# Side chain by side chain: a nanobody against a DRTGG domain protein

The target was a DRTGG domain-containing protein from Bacillota: MKIEEIAGILNAEILTDFSNEDTDIVYGFASDLMSDVLAYANNESLLVTGLNNMQVIRTAEMMDMSTVLFVRGKRPGKDLLDLASENSVTVLATNYTMFKTCGLLVLNGMKGIESNE

The binder started as this nanobody (VHH): EVQLVESGGGLVQPGRSLTLSCAASGFTVSDYKMTWYRQAPGKQRELVAFIARRRTGYADSVKGRFTISRDNAKNSIYLQMNSLRPEDTALYYCAAQEFFTPDNLTQKTYWGQGTQVTVSS

In silico complex, binder last:
């Protein structure tokens, strides 16, 4: 999925004024616990979170994740958006809850992270 | 010693092209987030383009006109600027920023001194 597709599906606002080129988001990973993101997510994942905290941007950068989506109308403040821009992380926000957000993404072809067998 | 040296600026007519270079020493460009910034007189510094690991990206104002690239053999990054407009007039400079690690949540950023681009009709 492209960023514009995700924004359309979720009626989301794109809060950053730059674009990662050639980014195709295949997976979604939803968590408010950044230690789980570090342990289980991958760089092709959309990070879906209700945690409105600078740590989200740091975690996304460490994981080489290009895009963070805030749910439940959690609008990040200027300091968070500045950090996102400095670290080339695209930020979206939707008013939908975590469950509805994840459901809409999966119905539209986004994959979850599969565990190794 | 970490050093970033920009070159390739100059005076050009609108609609023309220009290529900027940023030569790095003291570090490997592929280990850092490399960014082109610009600042016009009386304006805030703005991001133009970045290359970080395998990702590249652009400010909306330059997307489709500018292209960032990296040459690891020359330890350099480039900015190809096509279809230049008077509003692209600015001091252009490159920056190298460390990635976050679990052991280091402070990012050190190194800056070049800049190269002037002037687009005059």
């Amino acid at each position: 999925m492209k960023i514009e597709e995700i924004a359309g599906i979720l009626n989301a606002e794109i809060l950053t004024d730059f674009s990662n080129e050639d980014t195709d988001i295949v997976y979604g990973f939803a968590s408010d616990l950044m230690s789980d993101v570090l342990a289980y997510a991958n760089n092709e994942s959309l990070l879906v979170t209700g945690l409105n905290n600078m740590q989200v941007i740091r975690t996304a950068e460490m994981m080489d994740m290009s895009t963070v989506l805030f749910v439940r109308g959690k609008r990040p403040g200027k300091d968070l958006l500045d950090l996102a821009s400095e670290n080339s992380v695209t930020v979206l926000a939707t008013n939908y809850t975590m469950f509805k957000t994840c459901g809409l993404l999966v119905l539209n072809g986004m994959k979850g992270i599969e565990s190794n067998e | 010693e970490v050093q970033l040296v920009e070159s390739g600026g100059g005076l050009v007519q609108p609609g023309r092209s220009l290529t900027l270079s940023c030569a790095a020493s003291g570090f490997t460009v592929s280990d850092y987030k490399m960014t082109w910034y610009r600042q016009a007189p009386g304006k805030q510094r703005e991001l133009v383009a970045f290359i970080a690991r395998r990702r590249t990206g652009y400010a909306d104002s330059v997307k489709g006109r500018f292209t960032i690239s990296r040459d690891n053999a020359k330890n350099s990054i480039y900015l190809q600027m096509n279809s230049l407009r008077p509003e692209d007039t600015a001091l252009y400079y490159c920056a190298a920023q460390e990635f976050f690690t679990p052991d280091n949540l402070t990012q050190k950023t190194y800056w070049g001194q800049g190269t002037q681009v002037t687009v005059s009709s």

The site combined a short target strand (F18, S19, N20), two helical stretches (one carrying R58, E61 and M62, the other E86 and N87) and nearby loop residues (E21, D64, S66, S88). It was largely acidic and polar, with a few hydrophobic spots. The nanobody's CDR2 lay along the strand and reached across to the target's D64, while CDR1 and CDR3 faced the helices.

All structures and binding effects here came from computation, not measurement. Each round made one nanobody substitution in the best design so far. Residues are numbered sequentially along each chain, not by an antibody scheme.

## Round 1: F100L

Taken alone, the F100L variant was predicted to bind less tightly than the starting design. In CDR3, F100 had rested against the target's R58, E61 and M62, and its backbone had hydrogen-bonded to E61. The leucine variant could not be placed reliably on the target. A broad aromatic ring may cover this helix better than a smaller, branched side chain.

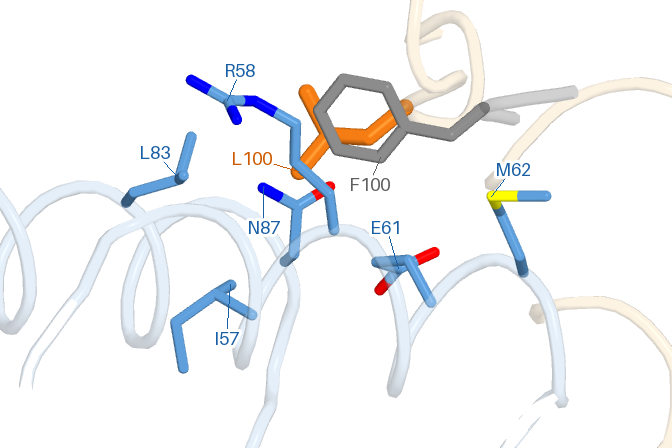
F100L, with the old side chain in gray, the new one in orange, and target residues including R58, E61 and M62 in blue. The close-ups each come from a single predicted structure, whose polar contacts are dashed; only those that persist from model to model count as bonds in the text.

## Round 2: D103E

For predicted binding, D103E was beneficial, and it was carried forward. Neither aspartate nor glutamate made lasting contact with the target from this CDR3 position. The substitution kept the negative charge and added one methylene group, but the contacts did not explain the gain.

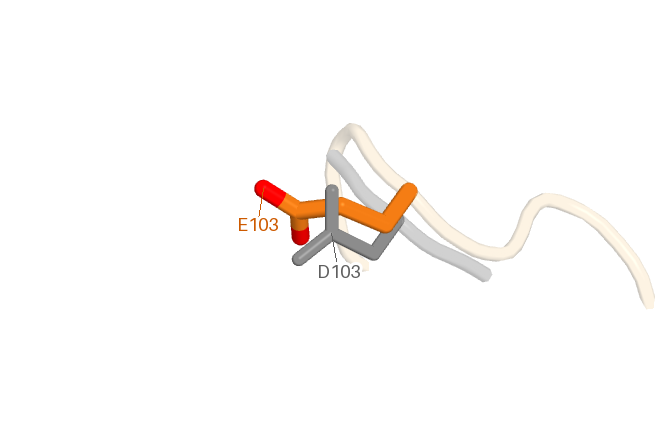
D103E, with no target residue near enough to be shown.

## Round 3: G57S

Per the model, G57S probably impaired recognition of the target severely. In CDR2, G57 had just grazed the target's S19, N20 and E21, and serine gave no dependable bound arrangement. Glycine fits tight spaces and adopts backbone angles that other residues find costly, and either property might matter beside this strand.

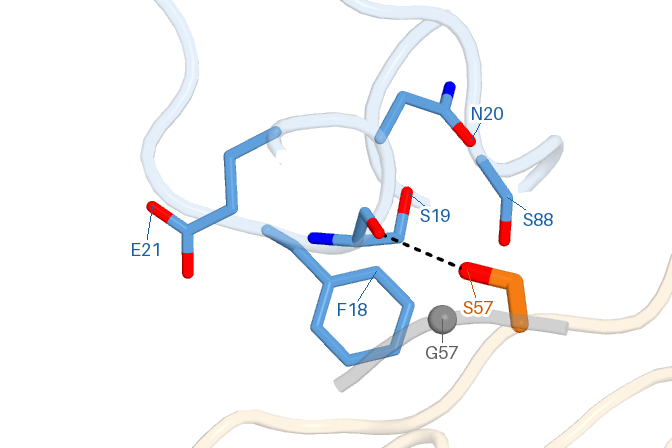
G57S near target residues F18, S19, N20 and E21.

## Round 4: Q97K

In the Q97K variant, the modelled interaction was strengthened, so it joined D103E in the best design so far. The CDR3 glutamine had only brushed the target's E86 and N87, whereas lysine settled against E86. The nanobody's K33 also gained packing on that glutamate, and framework residue D60 came to rest on the target's D17. A longer, positive side chain plausibly suited the acidic surroundings.

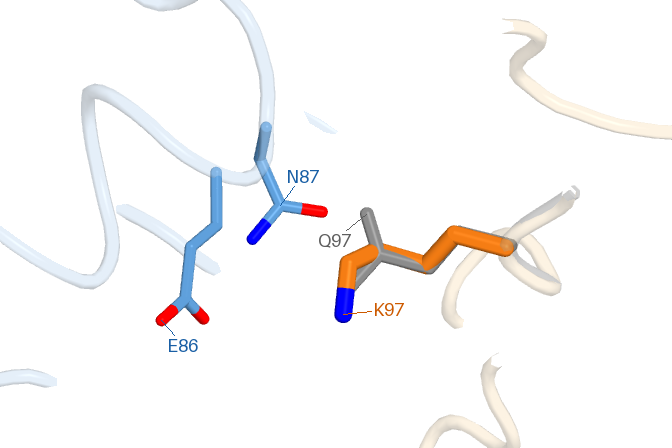
Q97K beside target residues E86 and N87.

## Round 5: G57Y

Variant G57Y was computed to be strongly affinity-lowering. It put a large aromatic ring where glycine had skimmed target residues S19 to E21, and no convincing complex emerged. Since little serine had also fared badly, the trouble may have been having any side chain here.

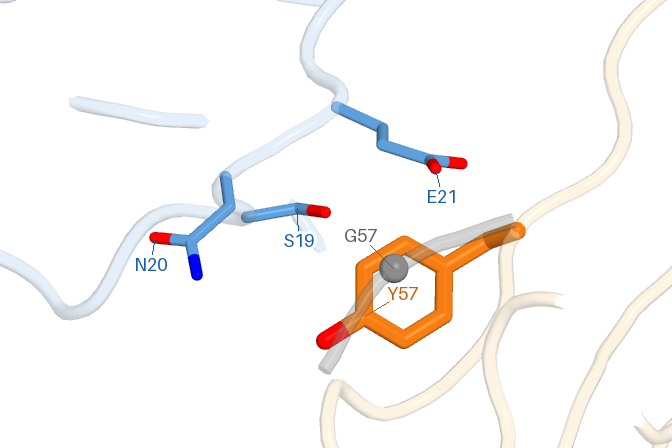
G57Y alongside target residues S19, N20 and E21.

## Round 6: G57N

G57N seemed to diminish predicted affinity sharply. Unlike glycine, asparagine packed against the target's F18 and hydrogen-bonded to its N20, and the nanobody's L47 also reached F18. However, nanobody T56 lost its backbone hydrogen bond with target E21, and nanobody F50 and K33 lost their packing on target N20 and E86, respectively. Making room for a side chain apparently cost more than the new contacts returned.

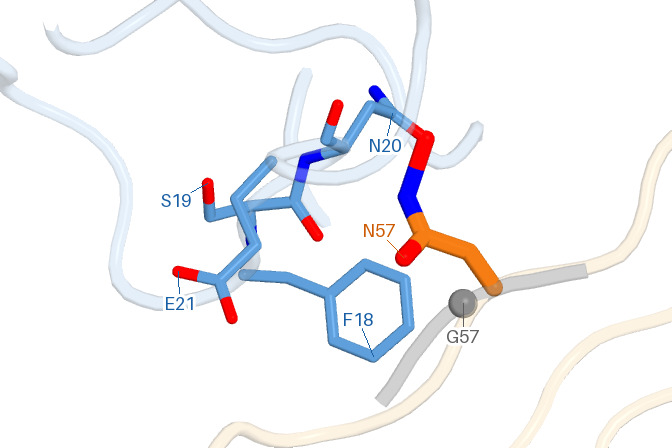
G57N with target residues F18, S19, N20 and E21.

## Round 7: K33T

On its own, the K33T variant was expected to bind far less tightly than the best design so far. From CDR1, K33 had lain across the target's E86, N87 and S88, hydrogen-bonding to the E86 backbone and to S88. Threonine managed only a glancing contact with target E61, probably because it was too short to reach lysine's partners.

Other contacts shifted too. Nanobody R53, R54 and R55 picked up contacts around target M62 and D64, but R53 lost its salt bridge to D64. Nanobody F50 also lost its packing on target N20, and nanobody D60 its backbone hydrogen bond with target D17.

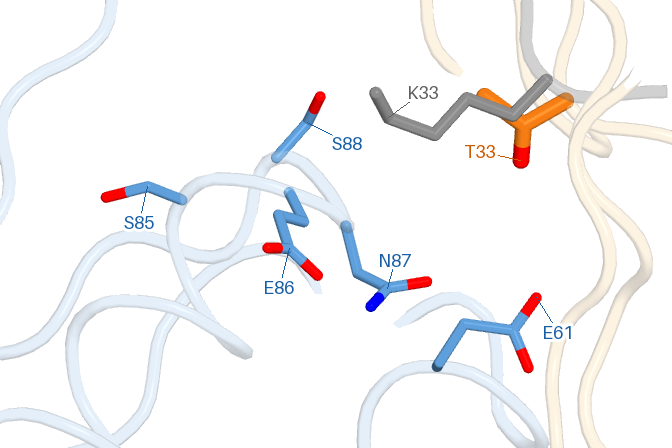
K33T among target residues E61, E86, N87 and S88.

## Round 8: L105P

For binding in the model, L105P was highly detrimental. The CDR3 leucine had leaned on the target's R58, and the proline variant had no reliable placement. Proline restricts the backbone and lacks an amide hydrogen, so it may have reshaped the loop as well as removing leucine's contact.

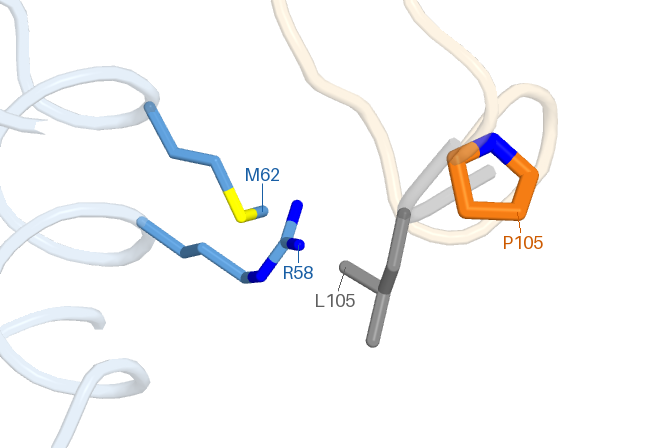
L105P near target residues R58 and M62.

## Round 9: T101L

According to the model, T101L probably impaired recognition. Threonine and leucine alike made only faint contact with the target's M62, so the extra hydrophobic bulk in CDR3 bought no new packing. Over in CDR2, F50 lost its contact with target N20. The local contacts offered no clear reason for the decline.

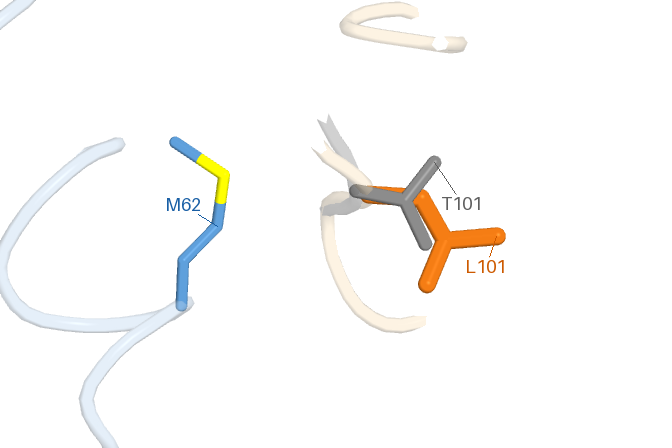
T101L beside target residue M62.

## Round 10: T56H

With T56H, the predicted interaction was strengthened, and the substitution was kept alongside Q97K/D103E. In CDR2, threonine had made a backbone-to-backbone hydrogen bond with the target's E21 and another hydrogen bond to its side chain. Histidine retained the backbone bond and exchanged the other for packing against E21.

The nanobody's framework residue K63 also gained a salt bridge to that glutamate. One reading is that the ring supported the target's E21 while leaving its carboxylate available to the lysine.

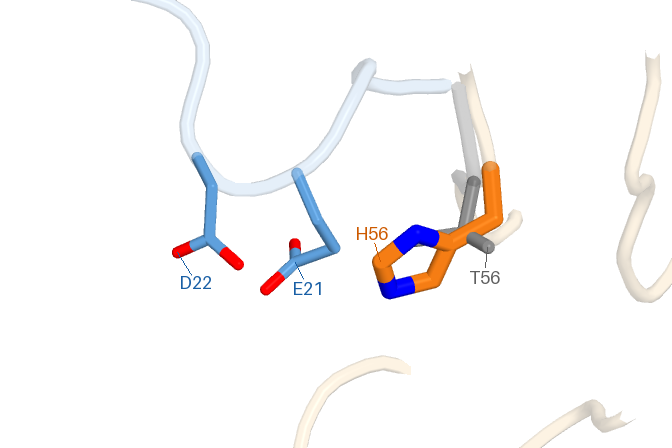
T56H next to target residues E21 and D22.

## Round 11: R53G

Variant R53G came out as strongly affinity-lowering in the prediction. This CDR2 arginine had formed salt bridges with the target's E61 and D64, hydrogen-bonded to the E61 backbone and packed against D64. With glycine, the binding arrangement was uncertain. Removing both the reach and the positive charge likely deprived the nanobody of an anchor on this acidic patch.

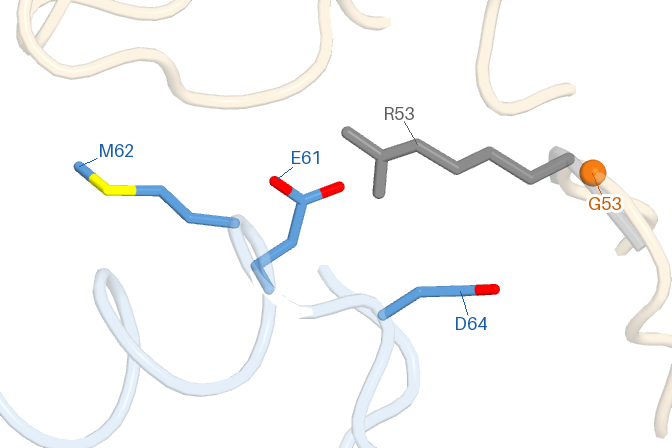
R53G facing target residues E61, M62 and D64.

## Round 12: L105I

L105I appeared to diminish computed affinity greatly. By this stage, L105 only brushed the target's R58, and isoleucine did the same. The differences lay elsewhere: target E61 gained a hydrogen bond from nanobody Q107 but lost its salt bridge with R53 and its packing with F99. Nanobody F100 also lost contact with target L83.

Isoleucine branches closer to the backbone than leucine does. Like proline, it may have disturbed the shape of CDR3, which would explain so large an effect from so conservative a change.

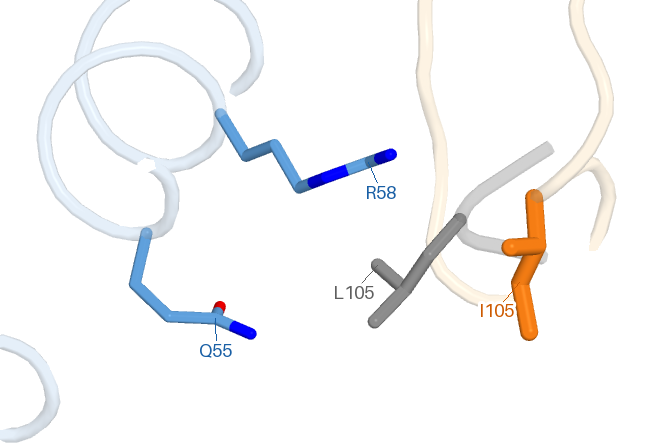
L105I near target residues Q55 and R58.

## Round 13: K33Y

By itself, K33Y was predicted to make binding far weaker than in the best design so far. Lysine had packed along target residues E86 to S88, with hydrogen bonds at both ends, while tyrosine yielded no trustworthy complex. Tyrosine can donate a hydrogen bond, but its rigid, neutral ring was probably a poor stand-in for a flexible chain with a charged tip.

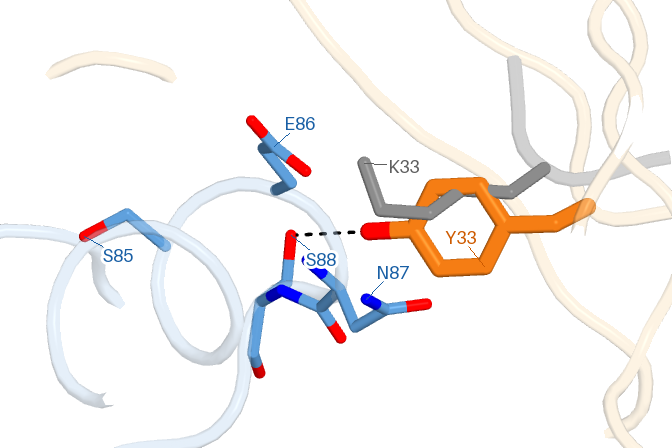
K33Y with target residues S85, E86, N87 and S88.

## Round 14: K33L

For modelled binding, K33L was also very detrimental. Leucine kept the packing on target N87 but lost lysine's contacts with target E86 and S88. Nanobody R55 gained a hydrogen bond to the target's N87 backbone, while nanobody R53 stopped packing on target D64. Together with threonine and tyrosine, this suggested that the position needed lysine's combination of reach and a hydrogen-bonding amino group.

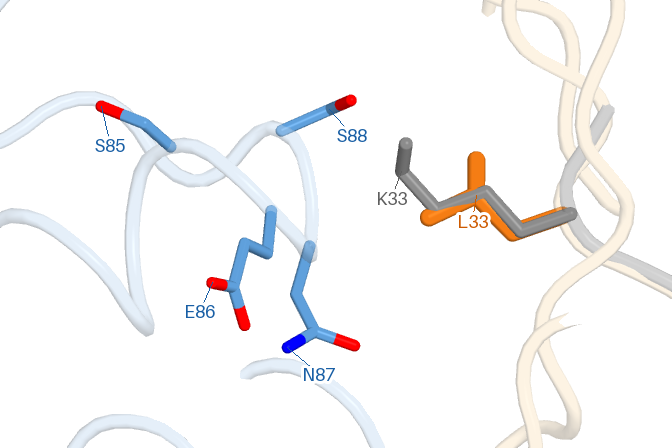
K33L beside target residues S85, E86, N87 and S88.

## Round 15: Y58H

Per the model, Y58H probably left recognition about intact, and Y58 stayed in the design. Histidine preserved this CDR2 position's backbone hydrogen bond with the target's S19. Tyrosine's packing on target E21 disappeared, as did the salt bridge from nanobody K63 to E21. The backbone pairing seemed to matter more than the choice of ring, and the salt bridge looked dispensable in this setting.

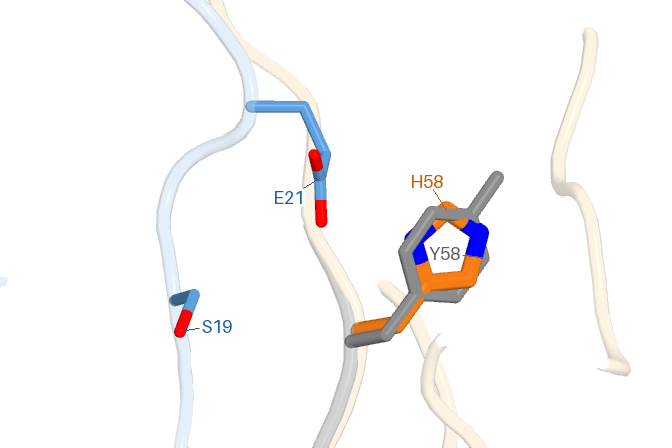
Y58H alongside target residues S19 and E21.

## Round 16: R55Y

In the R55Y variant, the computed interaction was greatly weakened. The CDR2 arginine had made a salt bridge to the target's D64, hydrogen-bonded to its N20 and its S88 backbone, and rested on its S66. Tyrosine held on to both serines but lost the links to N20 and D64.

Nanobody R53 also lost its salt bridge and hydrogen bond to target E61, while nanobody K33 paired with that glutamate and gave up packing on target E86. A neutral ring apparently could not sustain the polar network around the arginine.

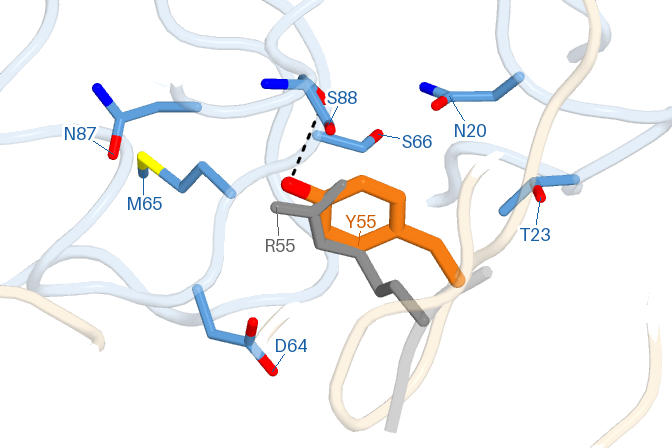
R55Y among target residues including N20, D64, S66 and S88.

## Round 17: K97S

K97S seemed to leave predicted affinity about unchanged, and K97 was retained. In the best design so far, this CDR3 lysine formed a salt bridge with the target's E86, whereas serine made no persistent contact. Charge pairing alone was therefore unlikely to explain the earlier gain from Q97K. Replacing glutamine may have mattered in itself, though the contacts did not settle the question.

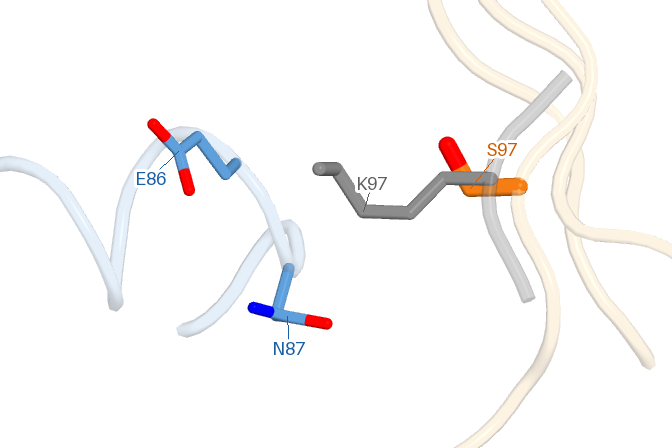
K97S near target residues E86 and N87.

## The final design

The best design overall carried T56H/Q97K/D103E: EVQLVESGGGLVQPGRSLTLSCAASGFTVSDYKMTWYRQAPGKQRELVAFIARRRHGYADSVKGRFTISRDNAKNSIYLQMNSLRPEDTALYYCAAKEFFTPENLTQKTYWGQGTQVTVSS

It was predicted to bind far better than the starting nanobody, with moderate confidence in the modelled interface.

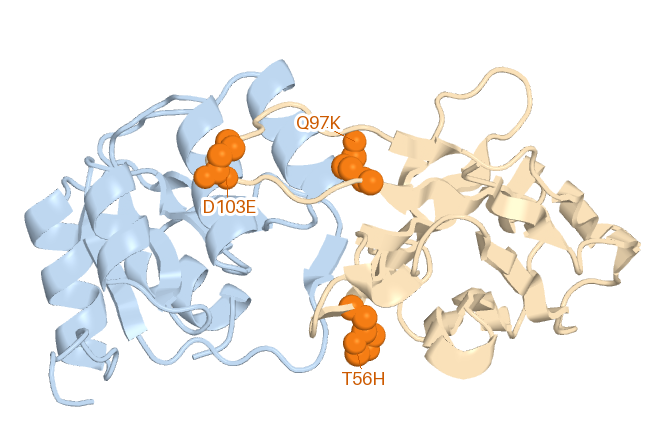
The whole final complex, with the target in pale blue, the nanobody in pale orange and the T56H/Q97K/D103E side chains as orange spheres.

## What this target wants from a binder

The predictions favored long, positive, hydrogen-bonding side chains at the heart of the interface: nanobody K33 against target E86 to S88, R53 against target E61 and D64, and R55 between target N20 and D64. Every replacement tried at these positions carried a large predicted cost.

Along the target's strand, they favored backbone pairing from nanobody positions 56 and 58, with glycine between them and F50 packed nearby. Histidine did better than threonine at 56, and either tyrosine or histidine served at 58. In CDR3, the preference was for aromatic F100 on the target's R58 to M62 helix, threonine over leucine at 101, glutamate over aspartate at 103, and leucine at 105. Position 97 accepted lysine or serine.

The changes to avoid, by these predictions, were removing the charged anchors, adding a side chain at nanobody position 57, trading the ring at 100 for leucine, and putting proline or isoleucine at 105. The modelled gains came from adjusting the edges of the interface while leaving its anchors in place.